# Fitting a Helical Minibinder to LolA

How does a helix settle against a surface that is partly oily and partly polar? This site on the cell envelope biogenesis protein LolA, built mostly of beta strands, mixes aromatic and aliphatic side chains with amides, hydroxyls and carboxylates. Covering a nonpolar group is generally favorable, but a buried polar group needs a partner to replace the water it loses.

The target sequence is: MNRRTLLALSLLPLTAQVAAAQPPAALSARDRADIARVETYLGAMRTLKARFLQVGPDGSTTQGTAWIQRPGRMRFEYDPPTPLLLVASHGEGIFQDKQLGQVSHFPLSSTPLGILLADRITLSGDVTVVGVDRQPGQLQVALIRTKSPGDGSLTLIFADNPLALRQWTVVDAQQNETRVSLFNMELGGTFDPKLFEFTLPTNPGGVPRGG

The starting binder, 77 residues long, is: GRLERFVAVLRRYIATADLSPSQRAVLQEYLALAEAEYAKGDPSRDDPIVERFGRSIRFFFQFVGGYDPAFLRELMS

The predicted pose of the binder on its target:
Amino acid sequence: MNRRTLLALSLLPLTAQVAAAQPPAALSARDRADIARVETYLGAMRTLKARFLQVGPDGSTTQGTAWIQRPGRMRFEYDPPTPLLLVASHGEGIFQDKQLGQVSHFPLSSTPLGILLADRITLSGDVTVVGVDRQPGQLQVALIRTKSPGDGSLTLIFADNPLALRQWTVVDAQQNETRVSLFNMELGGTFDPKLFEFTLPTNPGGVPRGG
Amino acid sequence: GRLERFVAVLRRYIATADLSPSQRAVLQEYLALAEAEYAKGDPSRDDPIVERFGRSIRFFFQFVGGYDPAFLRELMS
């Protein structure tokens, strides 16, 4: 009887839990120190150019080139045959599927990645740290938007000693993960502002195309 | 056919899901494109159209959030 009772007790804390229903644990002093290091790093990372590998929740992979310039500017160009372009400036994003000829607008504030594009990166107030995880040579910080915690989370994954951004994971409201890995990173560059503008070919004078 | 089901699933999701204005507008654009392809009446094009549109919708939601695997599974089935 005793071993079955012990196993049941062990399973109850792991399965009934608790982590799904509980508020985030208070941050330790070590967690706050790590968050401060991340804030300093991100504050200094005003521009980034990198290659990226994206793995979707279904295991599908895509690659491309990313440019980030805070505040609020990004460009994600996907490699062929993926016909996608994402461009954002001044808090407004454009999603283009070149094969469909479709262009769609969205606010960056509606996206978990928009947390990285803020003018000032403070991991408090409008953003809440819900987890800090340390492993040898690695630091992970999980973030939500304070006003809409159900909209998903952004986890930043750093190499540590020295601190350097390597990956992020977006988890949506349905618990699906998209992971982006960065490589060939170039920090501190200057970009032509037109890189972050989206322009379809138009006639002189801006006559709208059909549709 | 598969494209007919795709259109029906997408139309129902737009009508019933709790979508932001931008999510709704984007899905309405995909619906219009899918309806136009369906109106051409060529069932041999159903699979590549469903896969292409479904992948594009998946990428959009992966980026902006609101990825709904039950919806996408039904949409792509």

Every structure and outcome here comes from computational prediction of the interface, not from measurement. Each mutant carries one swap in the binder and is compared with the parent, the best design so far. The starting design has no reliably predicted position on LolA.

## 1. p.Gly66Gln

Q: Would ordering p.Gly66Gln give me a better binder than I have now?

A: No, the prediction is an equivalent binder, so the parent stays. The swap adds a polar side chain to a flexible loop position. Neither version docks convincingly, leaving no contacts to compare.

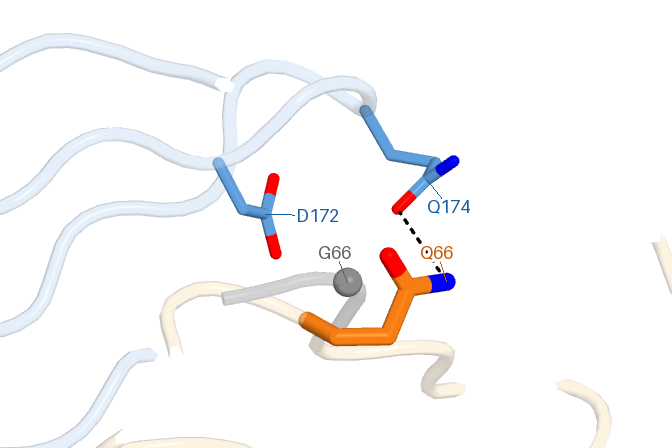
The p.Gly66Gln swap, with the old residue in gray, the new one in orange and target Asp172 and Gln174 in blue. These views use one predicted model apiece and draw its polar contacts as dashes; the description keeps to bonds found in a majority of the models.

## 2. p.Tyr30Lys

Q: I'm deciding whether to order p.Tyr30Lys. Does it bind better or worse than the parent?

A: Worse; predicted binding drops. An aromatic ring in helix 2 gives way to a flexible, positively charged chain. With both placements uncertain, contacts cannot explain the loss.

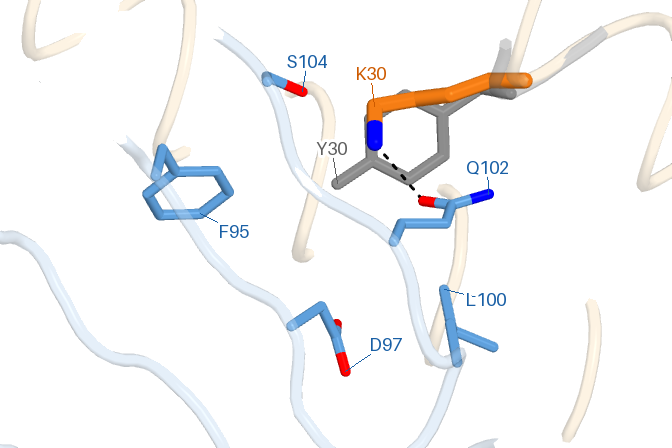
The p.Tyr30Lys swap with target Phe95, Asp97, Leu100, Gln102 and Ser104.

## 3. p.Ser56Arg

Q: Could you tell me whether p.Ser56Arg is likely to hurt the interaction?

A: Yes, it is predicted to hurt. Arginine may be too bulky for this helix 3 position, though neither design is placed firmly enough to show that.

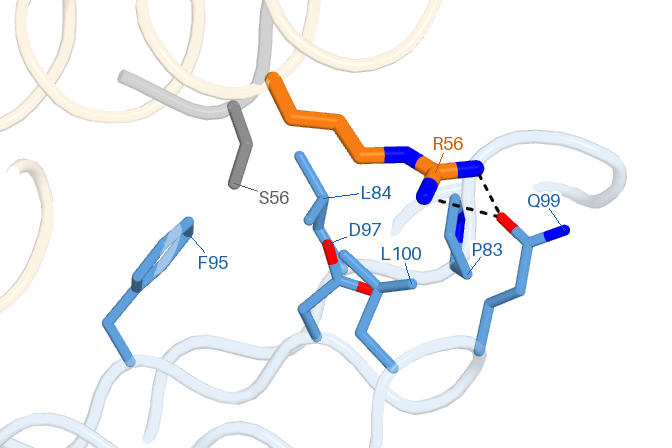
The p.Ser56Arg swap with target residues including Phe95, Asp97 and Gln99.

## 4. p.Phe63Trp

Q: Would p.Phe63Trp give me a better binder?

A: Yes, a better binder is predicted, and this mutant becomes the parent. The binder now takes up a defined position, with Trp63 in helix 3 nestled against target Phe76, Leu86 and Leu113 and hydrogen bonded to target Tyr78. Tryptophan offers a broader ring system than phenylalanine, plus an NH donor. That pairing plausibly suits a greasy patch with a hydroxyl beside it.

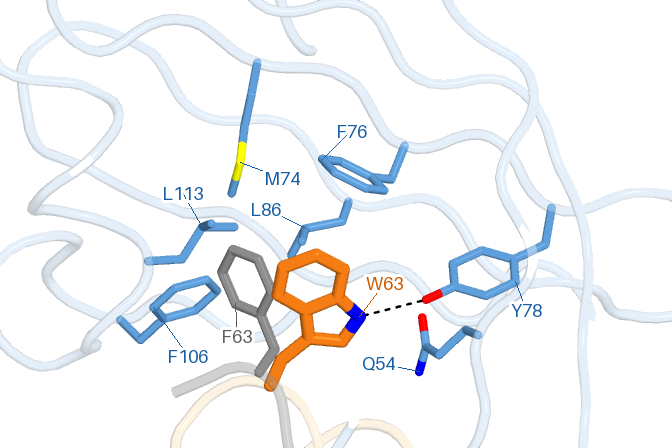
The p.Phe63Trp swap with target residues including Phe76, Tyr78, Leu86 and Leu113.

## 5. p.Gly65Arg

Q: Does p.Gly65Arg bind LolA better or worse than the parent?

A: Worse; computed binding falls. The binder's loop residue Gly65 only grazes target Asp172, and with arginine the placement becomes uncertain. A nearby carboxylate does not guarantee a salt bridge, and the loop may need glycine's small size or backbone freedom.

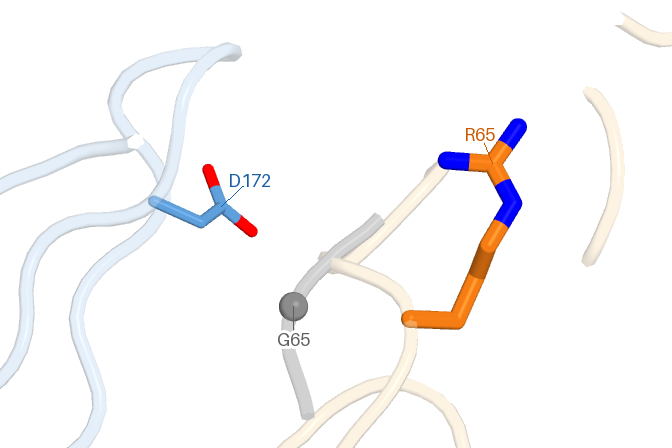
The p.Gly65Arg swap with target Asp172.

## 6. p.Glu29Gln

Q: Is p.Glu29Gln likely to hurt the interaction?

A: No, the predicted interaction stays about the same, and the parent is kept. Glu29 in helix 2 hydrogen bonds to target Gln102; glutamine keeps that bond and also reaches target Ser104. The negative charge appears dispensable, and the added bond brings no evident gain.

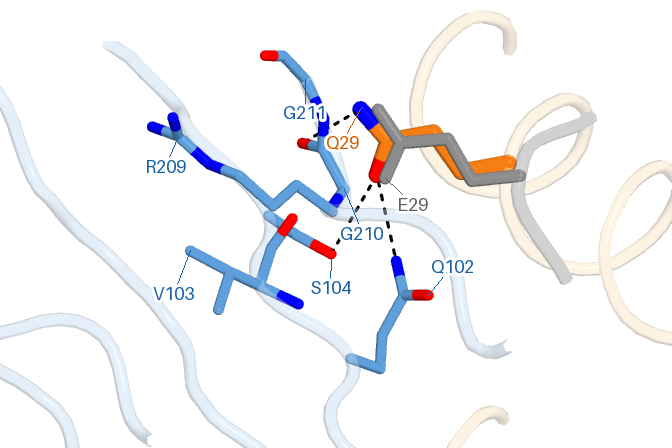
The p.Glu29Gln swap with target residues including Gln102, Val103 and Ser104.

## 7. p.Phe53Asn

Q: Would ordering p.Phe53Asn improve on what I have?

A: No, it gives a far worse binder in the prediction. Phe53 in helix 3 rests against target Leu100, whereas the mutant has no dependable docking. A small polar amide is probably a poor cover for leucine's hydrocarbon surface.

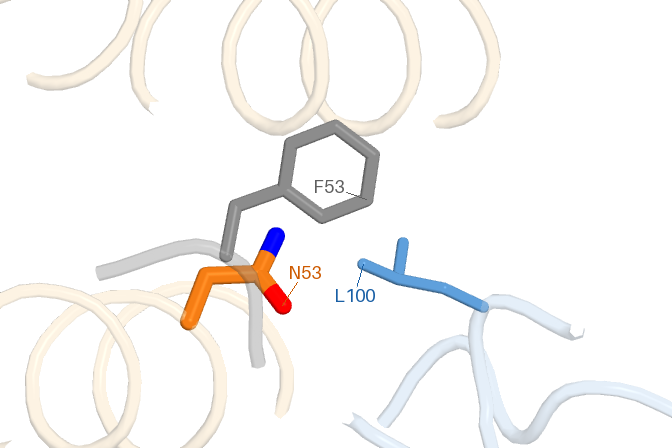
The p.Phe53Asn swap with target Leu100.

## 8. p.Leu33Phe

Q: I'm considering p.Leu33Phe. Does it bind better or worse than the parent?

A: Far worse; predicted binding drops sharply. Leu33 in helix 2 lies against target Gln102, and with phenylalanine the binder loses its defined position. Both side chains are hydrophobic, so the likely trouble is the ring's size and rigid shape.

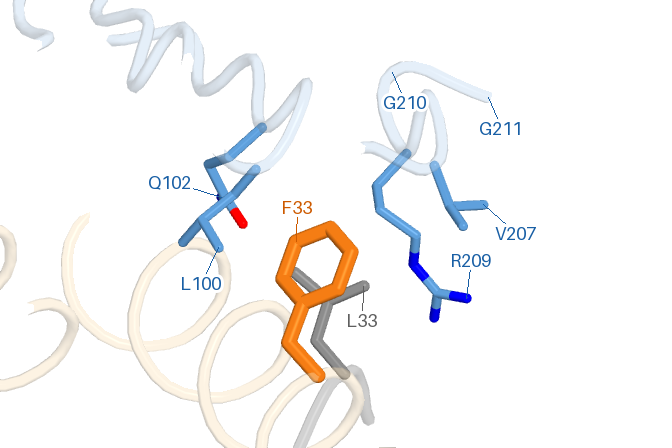
The p.Leu33Phe swap with target residues including Leu100 and Gln102.

## 9. p.Trp63Met

Q: Could you let me know whether p.Trp63Met would harm the interaction?

A: Yes, it is expected to harm it badly. The binder's Trp63 touches target Phe76, Leu86 and Leu113 and hydrogen bonds to Tyr78; with methionine, no trustworthy arrangement remains. Since phenylalanine also falls short here, greasiness alone seems insufficient. The indole's breadth, its NH or both may matter.

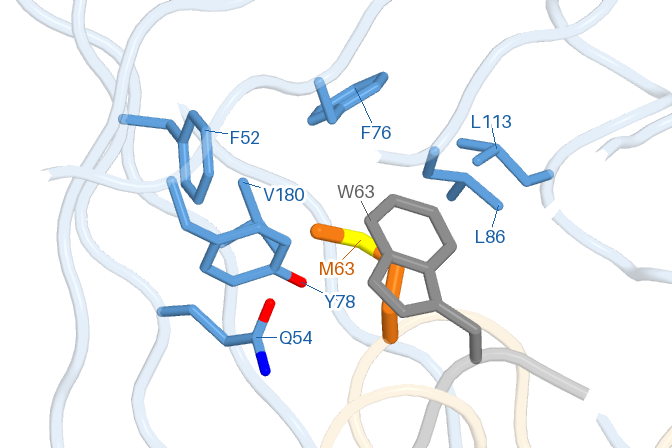
The p.Trp63Met swap with target residues including Phe76, Tyr78, Leu86 and Leu113.

## 10. p.Val64Asn

Q: Would I get a better binder by ordering p.Val64Asn?

A: No, a much worse one is predicted. Val64 in helix 3 meets target Phe106 and Thr111, while the mutant cannot be placed reliably. Asparagine is similar in size, which points to its polarity, or perhaps its poor fit in helices, as the cost.

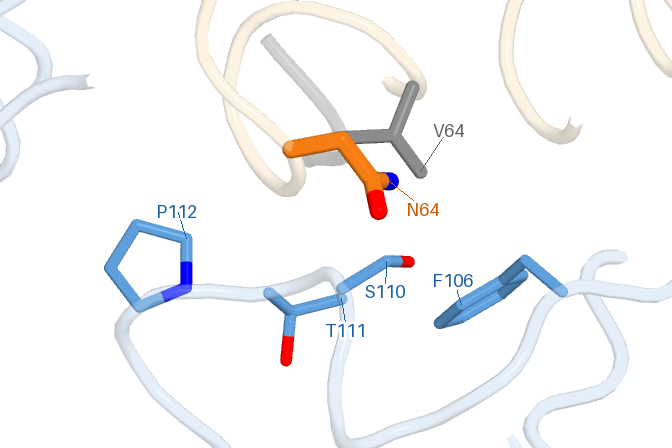
The p.Val64Asn swap with target Phe106, Ser110, Thr111 and Pro112.

## 11. p.Val26Ala

Q: I'm weighing p.Val26Ala. Does it bind better or worse than the parent?

A: Far better; predicted binding improves greatly, and this mutant becomes the parent. Val26 in helix 2 leans on target Ser104. Alanine gives up that contact, and its backbone hydrogen bonds to target Gln102. Along the same helix, binder Ser22 now meets target Phe106, while binder Tyr30 gains contact with target Leu100 and a backbone hydrogen bond to Gln102. The smaller side chain may let the whole helix sit closer.

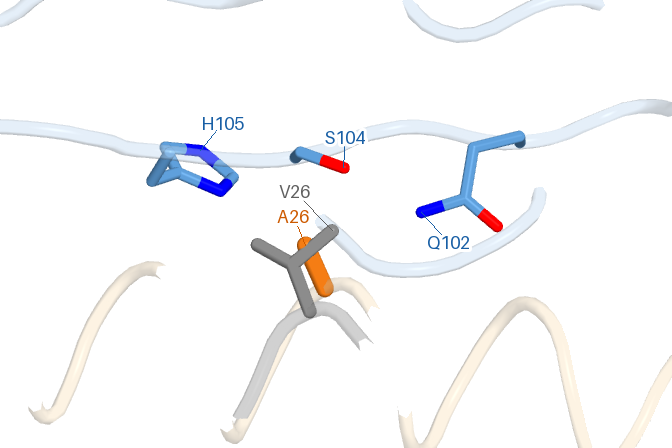
The p.Val26Ala swap with target Gln102, Ser104 and His105.

## 12. p.Gln62Leu

Q: Is p.Gln62Leu likely to weaken the interaction?

A: No, the computed interaction is about the same, so the parent stands. Gln62 in helix 3 hydrogen bonds to target Gln54 and touches Pro57. Leucine keeps only the proline contact, but binder Arg58 gains a hydrogen bond to target Ser60, which may offset the loss.

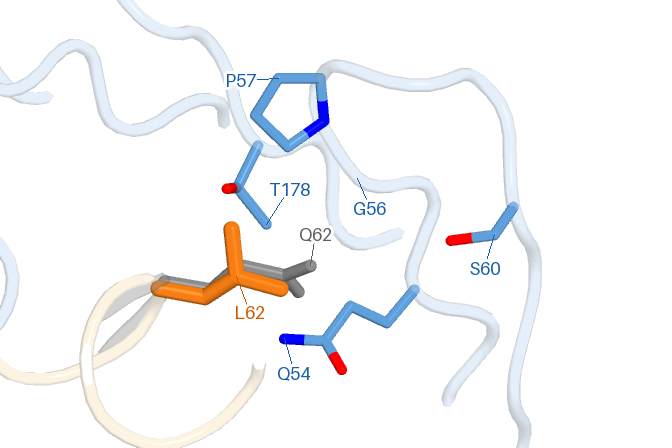
The p.Gln62Leu swap with target residues including Gln54, Pro57 and Ser60.

## 13. p.Ser56Lys

Q: Would ordering p.Ser56Lys give me a better binder?

A: No, the prediction is far worse. The binder's Ser56 sits against target Asp97 and hydrogen bonds to it. Lysine could in principle pair with that carboxylate, yet the docking becomes unreliable. Together with the arginine result, this suggests too little room for a long cation.

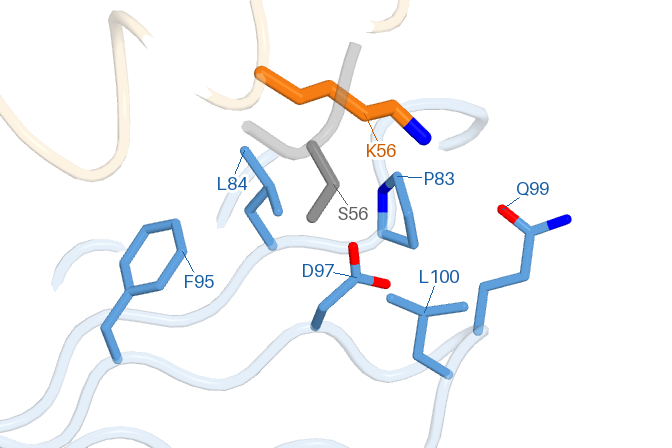
The p.Ser56Lys swap with target residues including Phe95, Asp97 and Gln99.

## 14. p.Ser22Met

Q: Does p.Ser22Met bind better or worse than the parent?

A: Neither; modelled binding is about the same, and the swap is not kept. Both side chains reach target Phe106 from helix 2, although the mutant loses the bond from binder Ala26's backbone to target Gln102. This position seems to tolerate extra bulk without rewarding it.

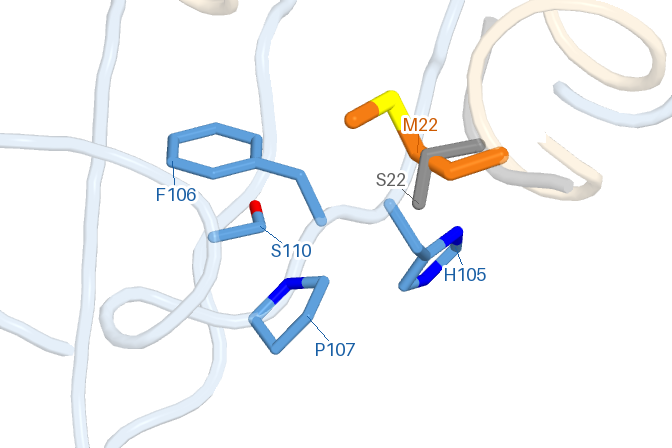
The p.Ser22Met swap with target His105, Phe106, Pro107 and Ser110.

## 15. p.Phe53Leu

Q: Could you tell me whether p.Phe53Leu is likely to hurt?

A: No, predicted binding holds about level, and the parent remains. Leucine preserves the contact with target Leu100. Binder Ala26 and Tyr30 lose their backbone bonds to target Gln102, while binder Ser22 gains a hydrogen bond to the backbone of target His105. Set beside asparagine, this suggests that position 53 needs hydrophobic surface but can do without a ring.

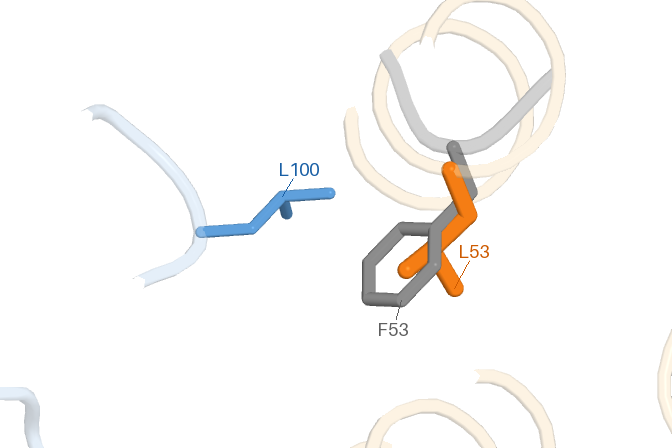
The p.Phe53Leu swap with target Leu100.

## 16. p.Phe59Val

Q: Would p.Phe59Val give me a better binder than I have now?

A: Yes, a far better binder is predicted, and the swap is kept. Phe59 in helix 3 contacts target Thr62, Leu84 and Phe95; valine retains Leu84 and Phe95 and trades Thr62 for Tyr78. Binder Gln62 also gains contact with target Gly56 and Thr178, and binder Gly66's backbone hydrogen bonds to target Asp172. A compact hydrophobe probably lets the helix and following loop settle more snugly.

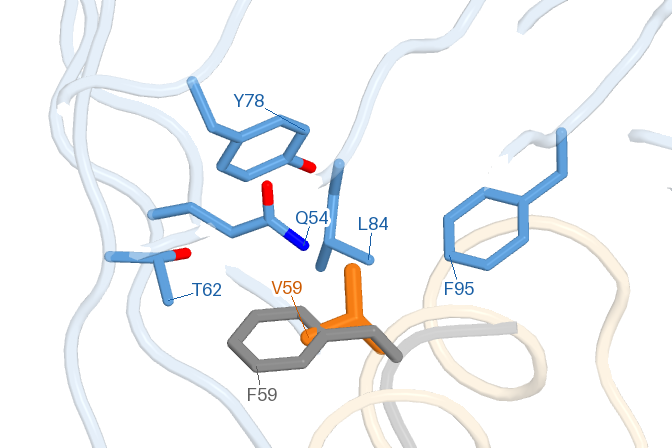
The p.Phe59Val swap with target Gln54, Thr62, Tyr78, Leu84 and Phe95.

## What LolA wants from a binder

The best design carries p.Phe63Trp, p.Val26Ala and p.Phe59Val. Its interface is confidently modelled, and its predicted binding is far better than that of the start.

Its sequence is: GRLERFVAVLRRYIATADLSPSQRAALQEYLALAEAEYAKGDPSRDDPIVERFGRSIRVFFQWVGGYDPAFLRELMS

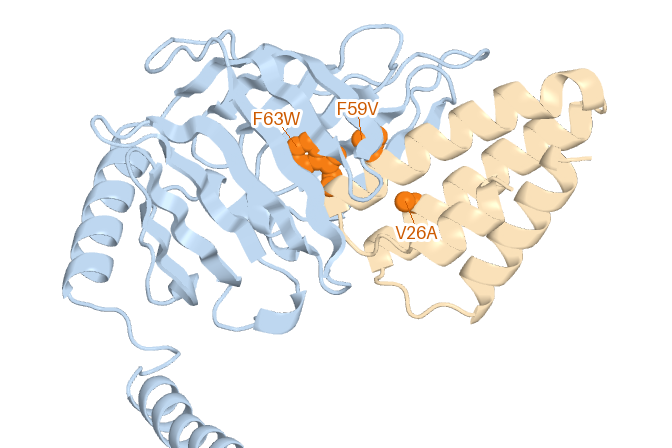
The final complex, with LolA in pale blue, the binder in pale orange and side chains that differ from the start as orange spheres.

The predictions favor a hydrophobic face on helix 3 with carefully matched sizes. Binder position 63 does best with tryptophan, which lies against target Phe76, Leu86, Phe95 and Leu113 and hydrogen bonds to Tyr78. Around it, they favor compact valines at 59 and 64, phenylalanine or leucine at 53, and a small serine at 56 facing target Asp97.

On helix 2, they favor alanine at 26, tyrosine at 30, leucine at 33 and either glutamate or glutamine at 29, all engaging target Gln102. Binder positions 22 and 62 accept either of the side chains tried. In the loop after helix 3, glycine is preferred to arginine at 65, next to where the backbones of binder Gly66 and Tyr67 bond to target Asp172.

The swaps to avoid, by these predictions, are asparagine at 53 or 64, long cations at 30, 56 or 65, phenylalanine at 33, and phenylalanine or methionine at 63. Overall, they favor one large aromatic anchor, with small side chains at 26 and 59 that appear to let the rest of the binder reach LolA.